Biochemist: This site on a YhcH/YjgK/YiaL family protein from Shewanella mixes greasy side chains with threonines and acids, so a nanobody has to cover nonpolar surface without stranding polar groups away from water.

The target is: MILDSLANRHLYSNLHPRLKLALEFVATTDFSQLAKGVHKVDGDKLLAIINEYETKPQDQEMFEVHRRYADVQYVISGHEEFGYLPFHGQDADIAYDSERDFAKFDYEKHQHQAGFMPLNPGVFAIFFPGDMHMAATLDTPVAVRKVVMKVQLED

The starting nanobody is: DVQLVESGGGLVQPGGSLRLSCAASGRTSIFRTMGWFRQAPGKEREFVVAITNNGRTLDAVSLEGRFTISRDNAKNTVYLQINSLRPEDTAVYYCASFVGLNIKRSPDPSLYNYWGQGTLVTVSS

This is the structural model for those sequences.
Amino acid sequence: MILDSLANRHLYSNLHPRLKLALEFVATTDFSQLAKGVHKVDGDKLLAIINEYETKPQDQEMFEVHRRYADVQYVISGHEEFGYLPFHGQDADIAYDSERDFAKFDYEKHQHQAGFMPLNPGVFAIFFPGDMHMAATLDTPVAVRKVVMKVQLED
Amino acid sequence: DVQLVESGGGLVQPGGSLRLSCAASGRTSIFRTMGWFRQAPGKEREFVVAITNNGRTLDAVSLEGRFTISRDNAKNTVYLQINSLRPEDTAVYYCASFVGLNIKRSPDPSLYNYWGQGTLVTVSS
């Protein structure tokens, strides 16, 4: 997992070419010109997903992992918190769904091993395949507009 | 291996017209915003015009609408039509692009990740 200012994105440019493109897409795009939904940036290997929602308390969300895609998450407007813990083979409460690329884990079972941090405009998070994370949380509902870049790292 | 190659520069007479082309190759599906800049001898590089892949355009107000950009997505080519040419239009013209979608900030050269080598336009006095 990486959490940093968008201004520092160049520190991560050599991790993978599609991560570099994802960070540049986030940094240079006027998101007011993109509709809610899925946008192909480089076929199915690099997607921009524009989501709009209200945040929910942590105990109303689940932790998840991905296997095929890394996430680059960036809040366009509003603010939220995310949870993170290392994945080391914990049993899923919802088995892996290969079409949606996730497995899910109950908040109650994992809450004490997780760190929760703010995700605000100007900051990005990278969740690699196998990073156990929970997004879109706050005790008070906040309207959020967020881009999630889906980044295929495998060749 | 993204490459931008300008063509169509040359010597023209005042009042004439010229069409520049910018052919993009490589991973061309990633070009969301493409633009033209120019640099006259001894001057700073200046914004001319830009277009997004969804067809929005922005041109420099100081150029009085004499510069028109168009885009052929099937050919991965961007065109600059220059009308009513003046001696002060003498410059090297550069095609540039970046992956993001942003017409309002397209005059900012720091957003552009890819630059062509330029093509010289000379307007005789």

How do they meet?

Structural biologist: Every structure and binding effect here is inferred by computation, not measured. Numbering runs sequentially along each chain, with no antibody scheme. The binder's CDR3 lies along target residues 24 to 34, at a helix end and the following loop. CDR1 reaches target Leu21, Lys40 and Asp42, while CDR2 meets Gln33.

Biochemist: What do Phe98→Tyr, Gly100→Arg and Leu111→Phe do in CDR3?

Structural biologist: The predicted effect is strongly negative. All three original residues contact target Thr28, the glycine through a backbone hydrogen bond and the others by packing. The variant has no reliable pose. Arginine may crowd a close backbone approach, but no mutation is isolated.

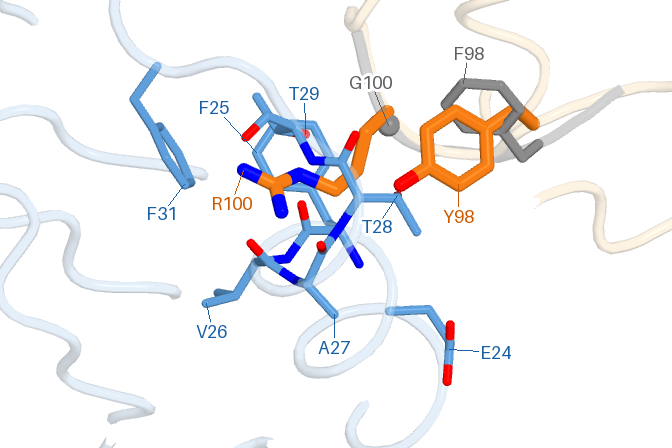
Gly100→Arg and Phe98→Tyr are overlaid on the earlier pose near target Phe25 and Thr28, with old side chains gray, new ones orange and target residues blue. In every panel, a dashed line is a polar contact in that particular model; some don't hold up in repeat predictions, and the text doesn't count them.

Biochemist: And Ser29→Phe, Ile30→Ser and Arg32→Ser in CDR1?

Structural biologist: Predicted affinity is essentially unchanged, so the starting design remains the current lead. Binder Ile30's packing against target Leu21 and Asp42 goes, as do Arg32's hydrogen bond to the target Lys40 backbone and Val99's helix contacts. Binder Phe31 now rests against target Phe25, His39 and Lys40, which may compensate.

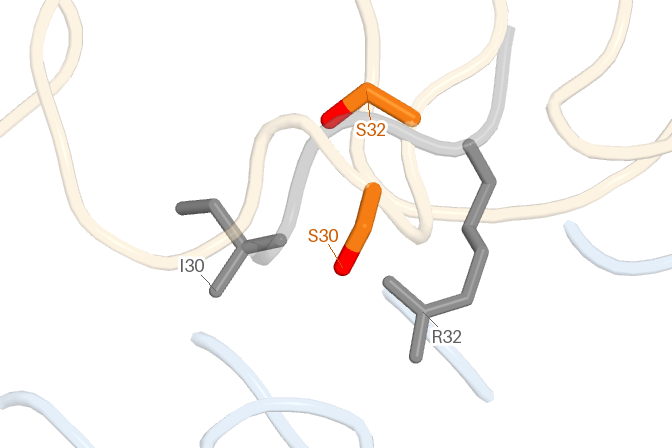
Ile30→Ser and Arg32→Ser are shown with the old binder laid onto the new pose.

Biochemist: What about Arg32→Ile alone?

Structural biologist: That is expected to enhance affinity, and it becomes the current lead. The side chain trades its hydrogen bond to target Lys40 for packing against Phe25, while binder Ser29 gains a bond to the target Val41 backbone. A branched hydrocarbon plausibly suits that aromatic ring better than charged arginine or small, polar serine.

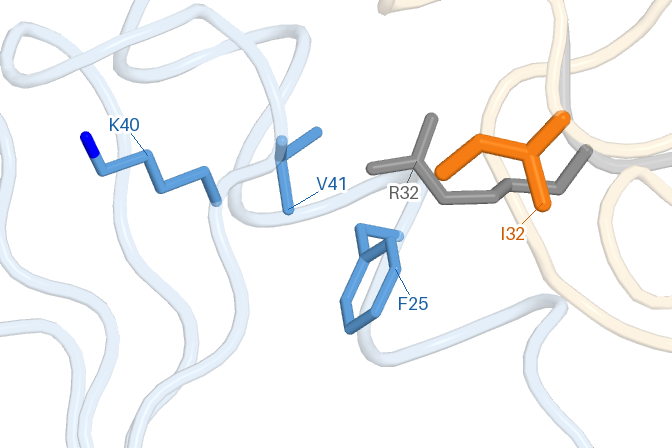
Arg32→Ile is shown with target Phe25, Lys40 and Val41.

Biochemist: On that background, how do Ser29→Leu, Phe98→Ile and Leu111→Tyr fare?

Structural biologist: The variant is predicted to bind more weakly. Leu29 lies against target Leu21, Val41 and Asp42 but gives up serine's hydrogen bond, and Ile98 and Tyr111 both contact target Thr28. Binder Asn113 gains a bond to target Glu24, while Ile30 loses target Asp42 and Val99 loses target Leu21. The added bulk may displace useful neighbours.

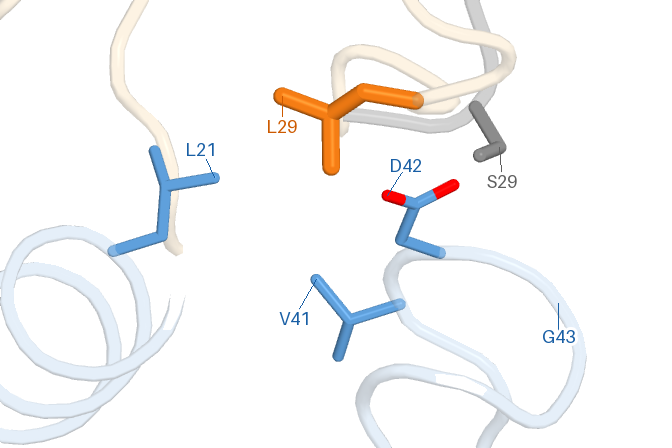
Ser29→Leu appears beside target Leu21, Val41 and Asp42.

Biochemist: Take Val99→Ala, Gly100→Tyr and Asn102→Asp.

Structural biologist: They are expected to reduce affinity sharply, leaving no dependable pose. In the current lead, Val99 nestles among target Leu21, Glu24 and Phe25, while Gly100 and Asn102 hydrogen-bond to target Thr28. Alanine would fill less space, tyrosine needs much more, and aspartate would put negative charge beside target Asp30. Any could contribute.

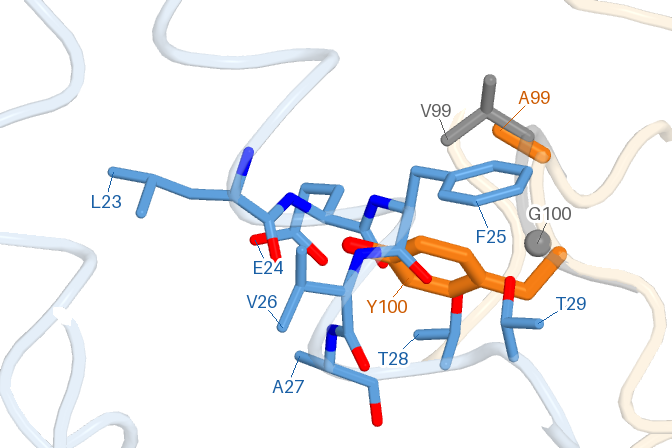
Gly100→Tyr and Val99→Ala are overlaid on the earlier pose near target Glu24, Phe25 and Thr28.

Biochemist: What does Asn102→Trp do by itself?

Structural biologist: Its predicted effect is large and negative. Asparagine bonds to the backbone of target Thr28 and rests against Asp30, whereas the tryptophan variant cannot be placed with confidence. A bulky indole probably cannot reproduce the small amide's bonding geometry.

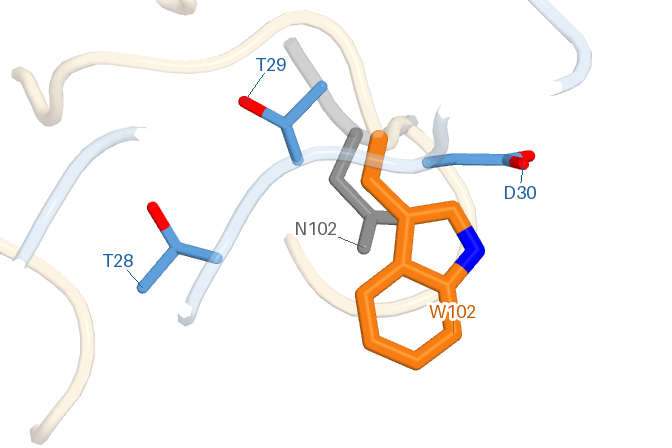
Asn102→Trp is laid onto the earlier pose beside target Thr28, Thr29 and Asp30.

Biochemist: And Arg56→Lys in CDR2, with Asn102→Pro and Arg105→Gly in CDR3?

Structural biologist: This variant is predicted to bind far more weakly, and its placement is uncertain. Beforehand, Arg56 hydrogen-bonds to target Gln33, Asn102 bonds to target Thr28, and Arg105 grazes target Ala27 and Thr28. Proline has no hydrogen-bond donor, and both it and glycine could reshape the loop, though their effects cannot be separated.

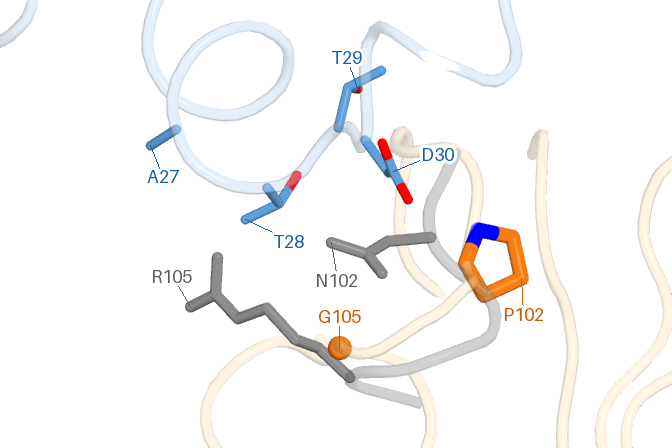
Asn102→Pro and Arg105→Gly are shown with target Ala27 through Asp30.

Biochemist: How about Ser29→Thr, Leu111→Glu and Asn113→Thr?

Structural biologist: Together they are expected to reduce affinity greatly. Ser29 bonds to the target Val41 backbone in the current lead, while Leu111 and Asn113 only brush target Thr28 and Glu24, respectively. No convincing pose emerges afterwards, and those modest contacts don't explain so large a loss.

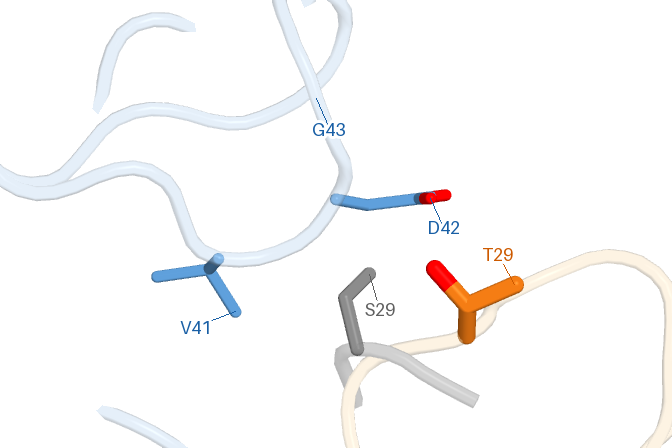
Ser29→Thr is overlaid on the earlier pose near target Val41, Asp42 and Gly43.

Biochemist: What happens with only Arg105→Leu?

Structural biologist: The predicted effect is strongly negative, with no trustworthy pose. Arginine's faint contact with target Ala27 and Thr28 doesn't account for that. It may support the shape of CDR3, or its charge may complement this acidic site.

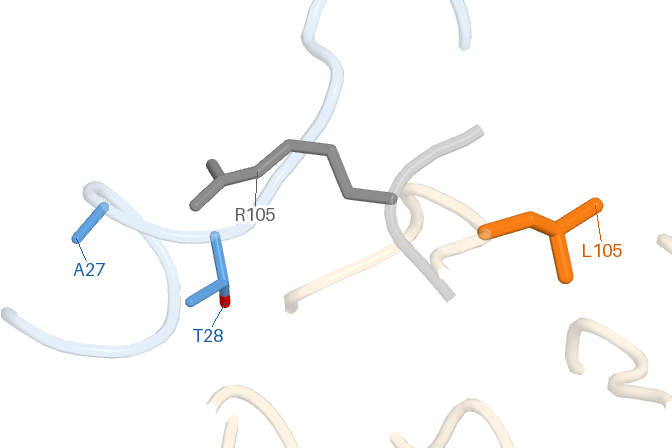
Arg105→Leu is laid onto the earlier pose beside target Ala27 and Thr28.

Biochemist: And Val99→Leu?

Structural biologist: That mutation is expected to reduce affinity severely. Valine fits against target Leu21, Glu24 and Phe25, but with leucine the nanobody finds no clear placement. Both are hydrophobic, so shape probably matters: this spot seems to suit a short, beta-branched side chain.

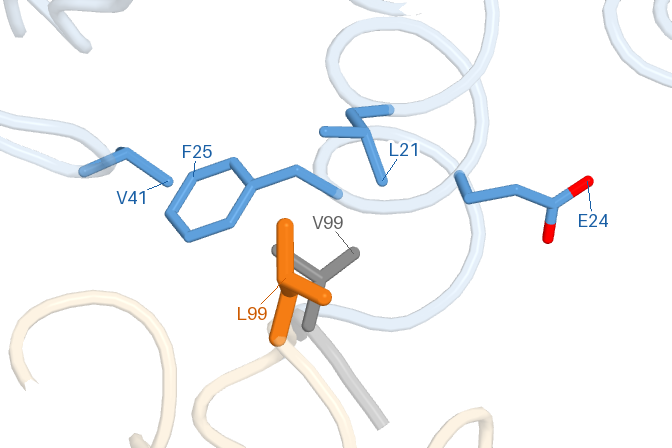
Val99→Leu is shown among target Leu21, Glu24, Phe25 and Val41.

Biochemist: What of Phe31→Leu in CDR1, with Pro109→Glu and Asn113→Ser in CDR3?

Structural biologist: The variant is predicted to bind more tightly, and all three join Ile32 in the current lead. Of the old residues, Asn113 just skims target Glu24, and none of the new ones contacts the target steadily. Elsewhere, binder Ile30 gains packing with target Leu21 as Val99 loses it, and Ser29 loses its bond to target Val41. The loops may settle differently, but direct contacts don't explain the gain.

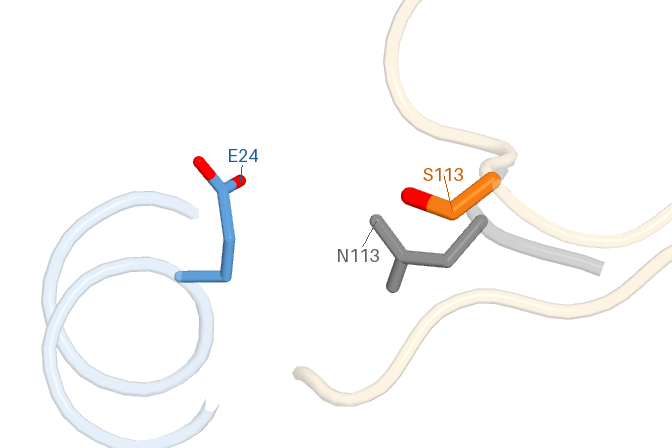
Asn113→Ser is shown with target Glu24.

Biochemist: From there, what do Arg56→Ile, Gly100→Leu and Asn102→Asp do?

Structural biologist: Their predicted effect is heavily negative, and no reliable pose remains. Arg56 normally hydrogen-bonds to target Gln33, and the other two to target Thr28. Isoleucine's side chain cannot bond that way, leucine may crowd the helix end, and aspartate lacks the amide that donates to a backbone carbonyl.

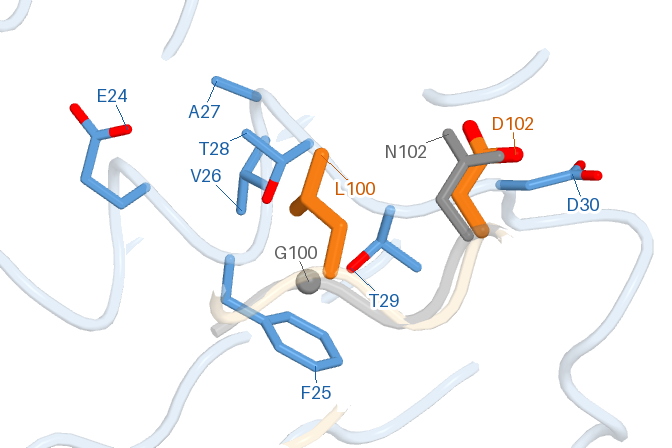
Gly100→Leu and Asn102→Asp are overlaid on the earlier pose along target Glu24 through Asp30.

Biochemist: Consider Ser29→Asn, Asn102→Phe and Glu109→Pro.

Structural biologist: This one is predicted to bind much more weakly, although it keeps a pose. Asn29 retains the hydrogen bond that serine now makes to target Asp42, and position 109 still has no steady contact. Phe102 lies across target Thr28, Thr29 and Asp30 but loses the bond to the Thr28 backbone. As with tryptophan, I infer that aromatic bulk is a poor substitute, though the other mutations may contribute.

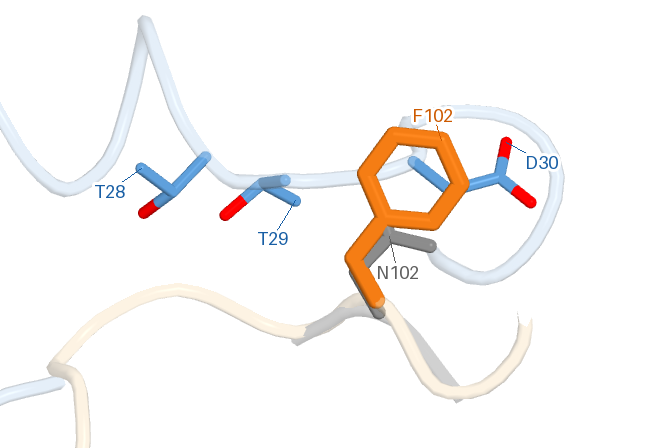
Asn102→Phe appears beside target Thr28, Thr29 and Asp30.

Biochemist: What about Ile30→Val, Gly100→Asp and Leu101→Phe?

Structural biologist: They are expected to reduce affinity by a wide margin, leaving the pose unresolved. In the current lead, Ile30 contacts target Leu21 and Asp42. The Gly100 and Leu101 backbones bond to target Thr28, Thr29 and Asp30, and the leucine side chain meets target Leu34. Added charge and bulk could disturb that run of bonds, while valine may shorten CDR1's reach.

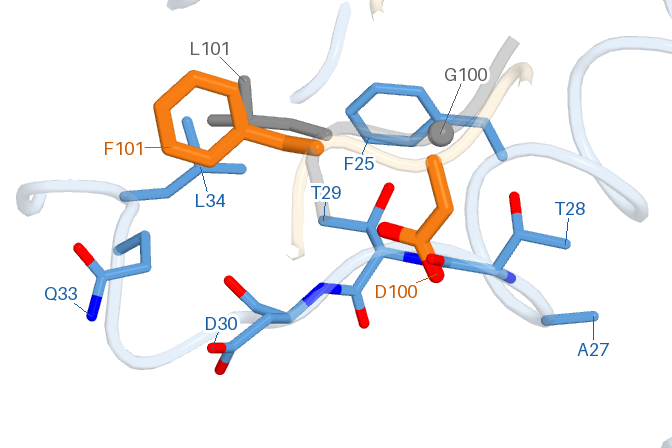
Leu101→Phe and Gly100→Asp are laid onto the earlier pose near target Thr28, Asp30 and Leu34.

Biochemist: And Gly55→Asp and Arg56→Lys in CDR2, with Asp108→Glu in CDR3?

Structural biologist: The predicted effect is positive, making this the current lead. Lys56 only grazes target Gln33, giving up arginine's hydrogen bond and packing, and positions 55 and 108 have no steady target contact before or after. The Gln33 bond appears dispensable, but the contacts leave the improvement unexplained.

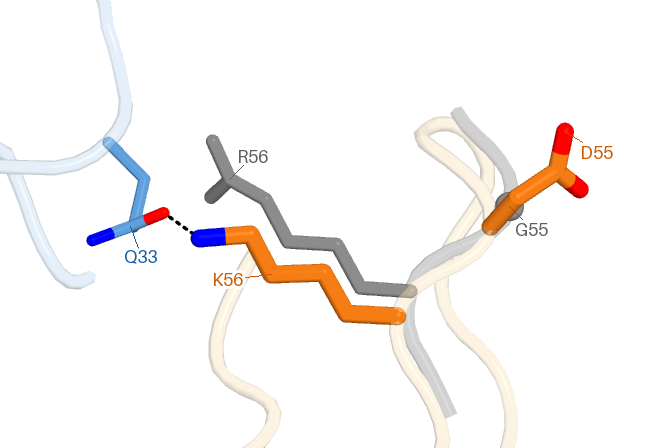
Arg56→Lys and Gly55→Asp are shown with target Gln33.

Biochemist: Which design comes out best overall?

Structural biologist: That one, which is predicted to bind far more tightly than the start and has a confidently modelled interface. It carries Phe31→Leu, Arg32→Ile, Gly55→Asp, Arg56→Lys, Asp108→Glu, Pro109→Glu and Asn113→Ser.

Its sequence is: DVQLVESGGGLVQPGGSLRLSCAASGRTSILITMGWFRQAPGKEREFVVAITNNDKTLDAVSLEGRFTISRDNAKNTVYLQINSLRPEDTAVYYCASFVGLNIKRSPEESLYSYWGQGTLVTVSS

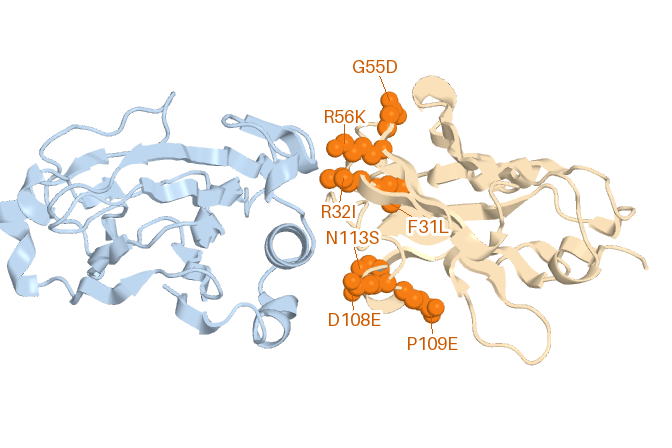
The final complex shows the target in pale blue and the binder in pale orange, with side chains that differ from the start as orange spheres.

Biochemist: So what does this target want from a binder?

Structural biologist: The predictions favor a closely fitted CDR3. That means compact Val99 against target Leu21, Glu24 and Phe25, and the Gly100 and Leu101 backbones bonded along target Thr28 to Asp30, with the leucine side chain covering target Gln33 and Leu34. Binder Phe98 rests against target Thr28, and Asn102 offers a small neutral amide to that threonine's backbone.

In CDR1 they favor hydrophobic Ile32 against target Phe25, the only gain traced to a single mutation, and Ile30 against target Leu21. Target Asp42 takes a salt bridge from binder Arg27 and a hydrogen bond from Ser29.

They argue against leucine at binder positions 99 or 105 and aromatic bulk at 102. Replacing Gly100, or putting aspartate or proline at 102, also looks risky, although those mutations appear only in combinations. The predicted gains all come from changing the surroundings while leaving binder residues 98 to 102 intact.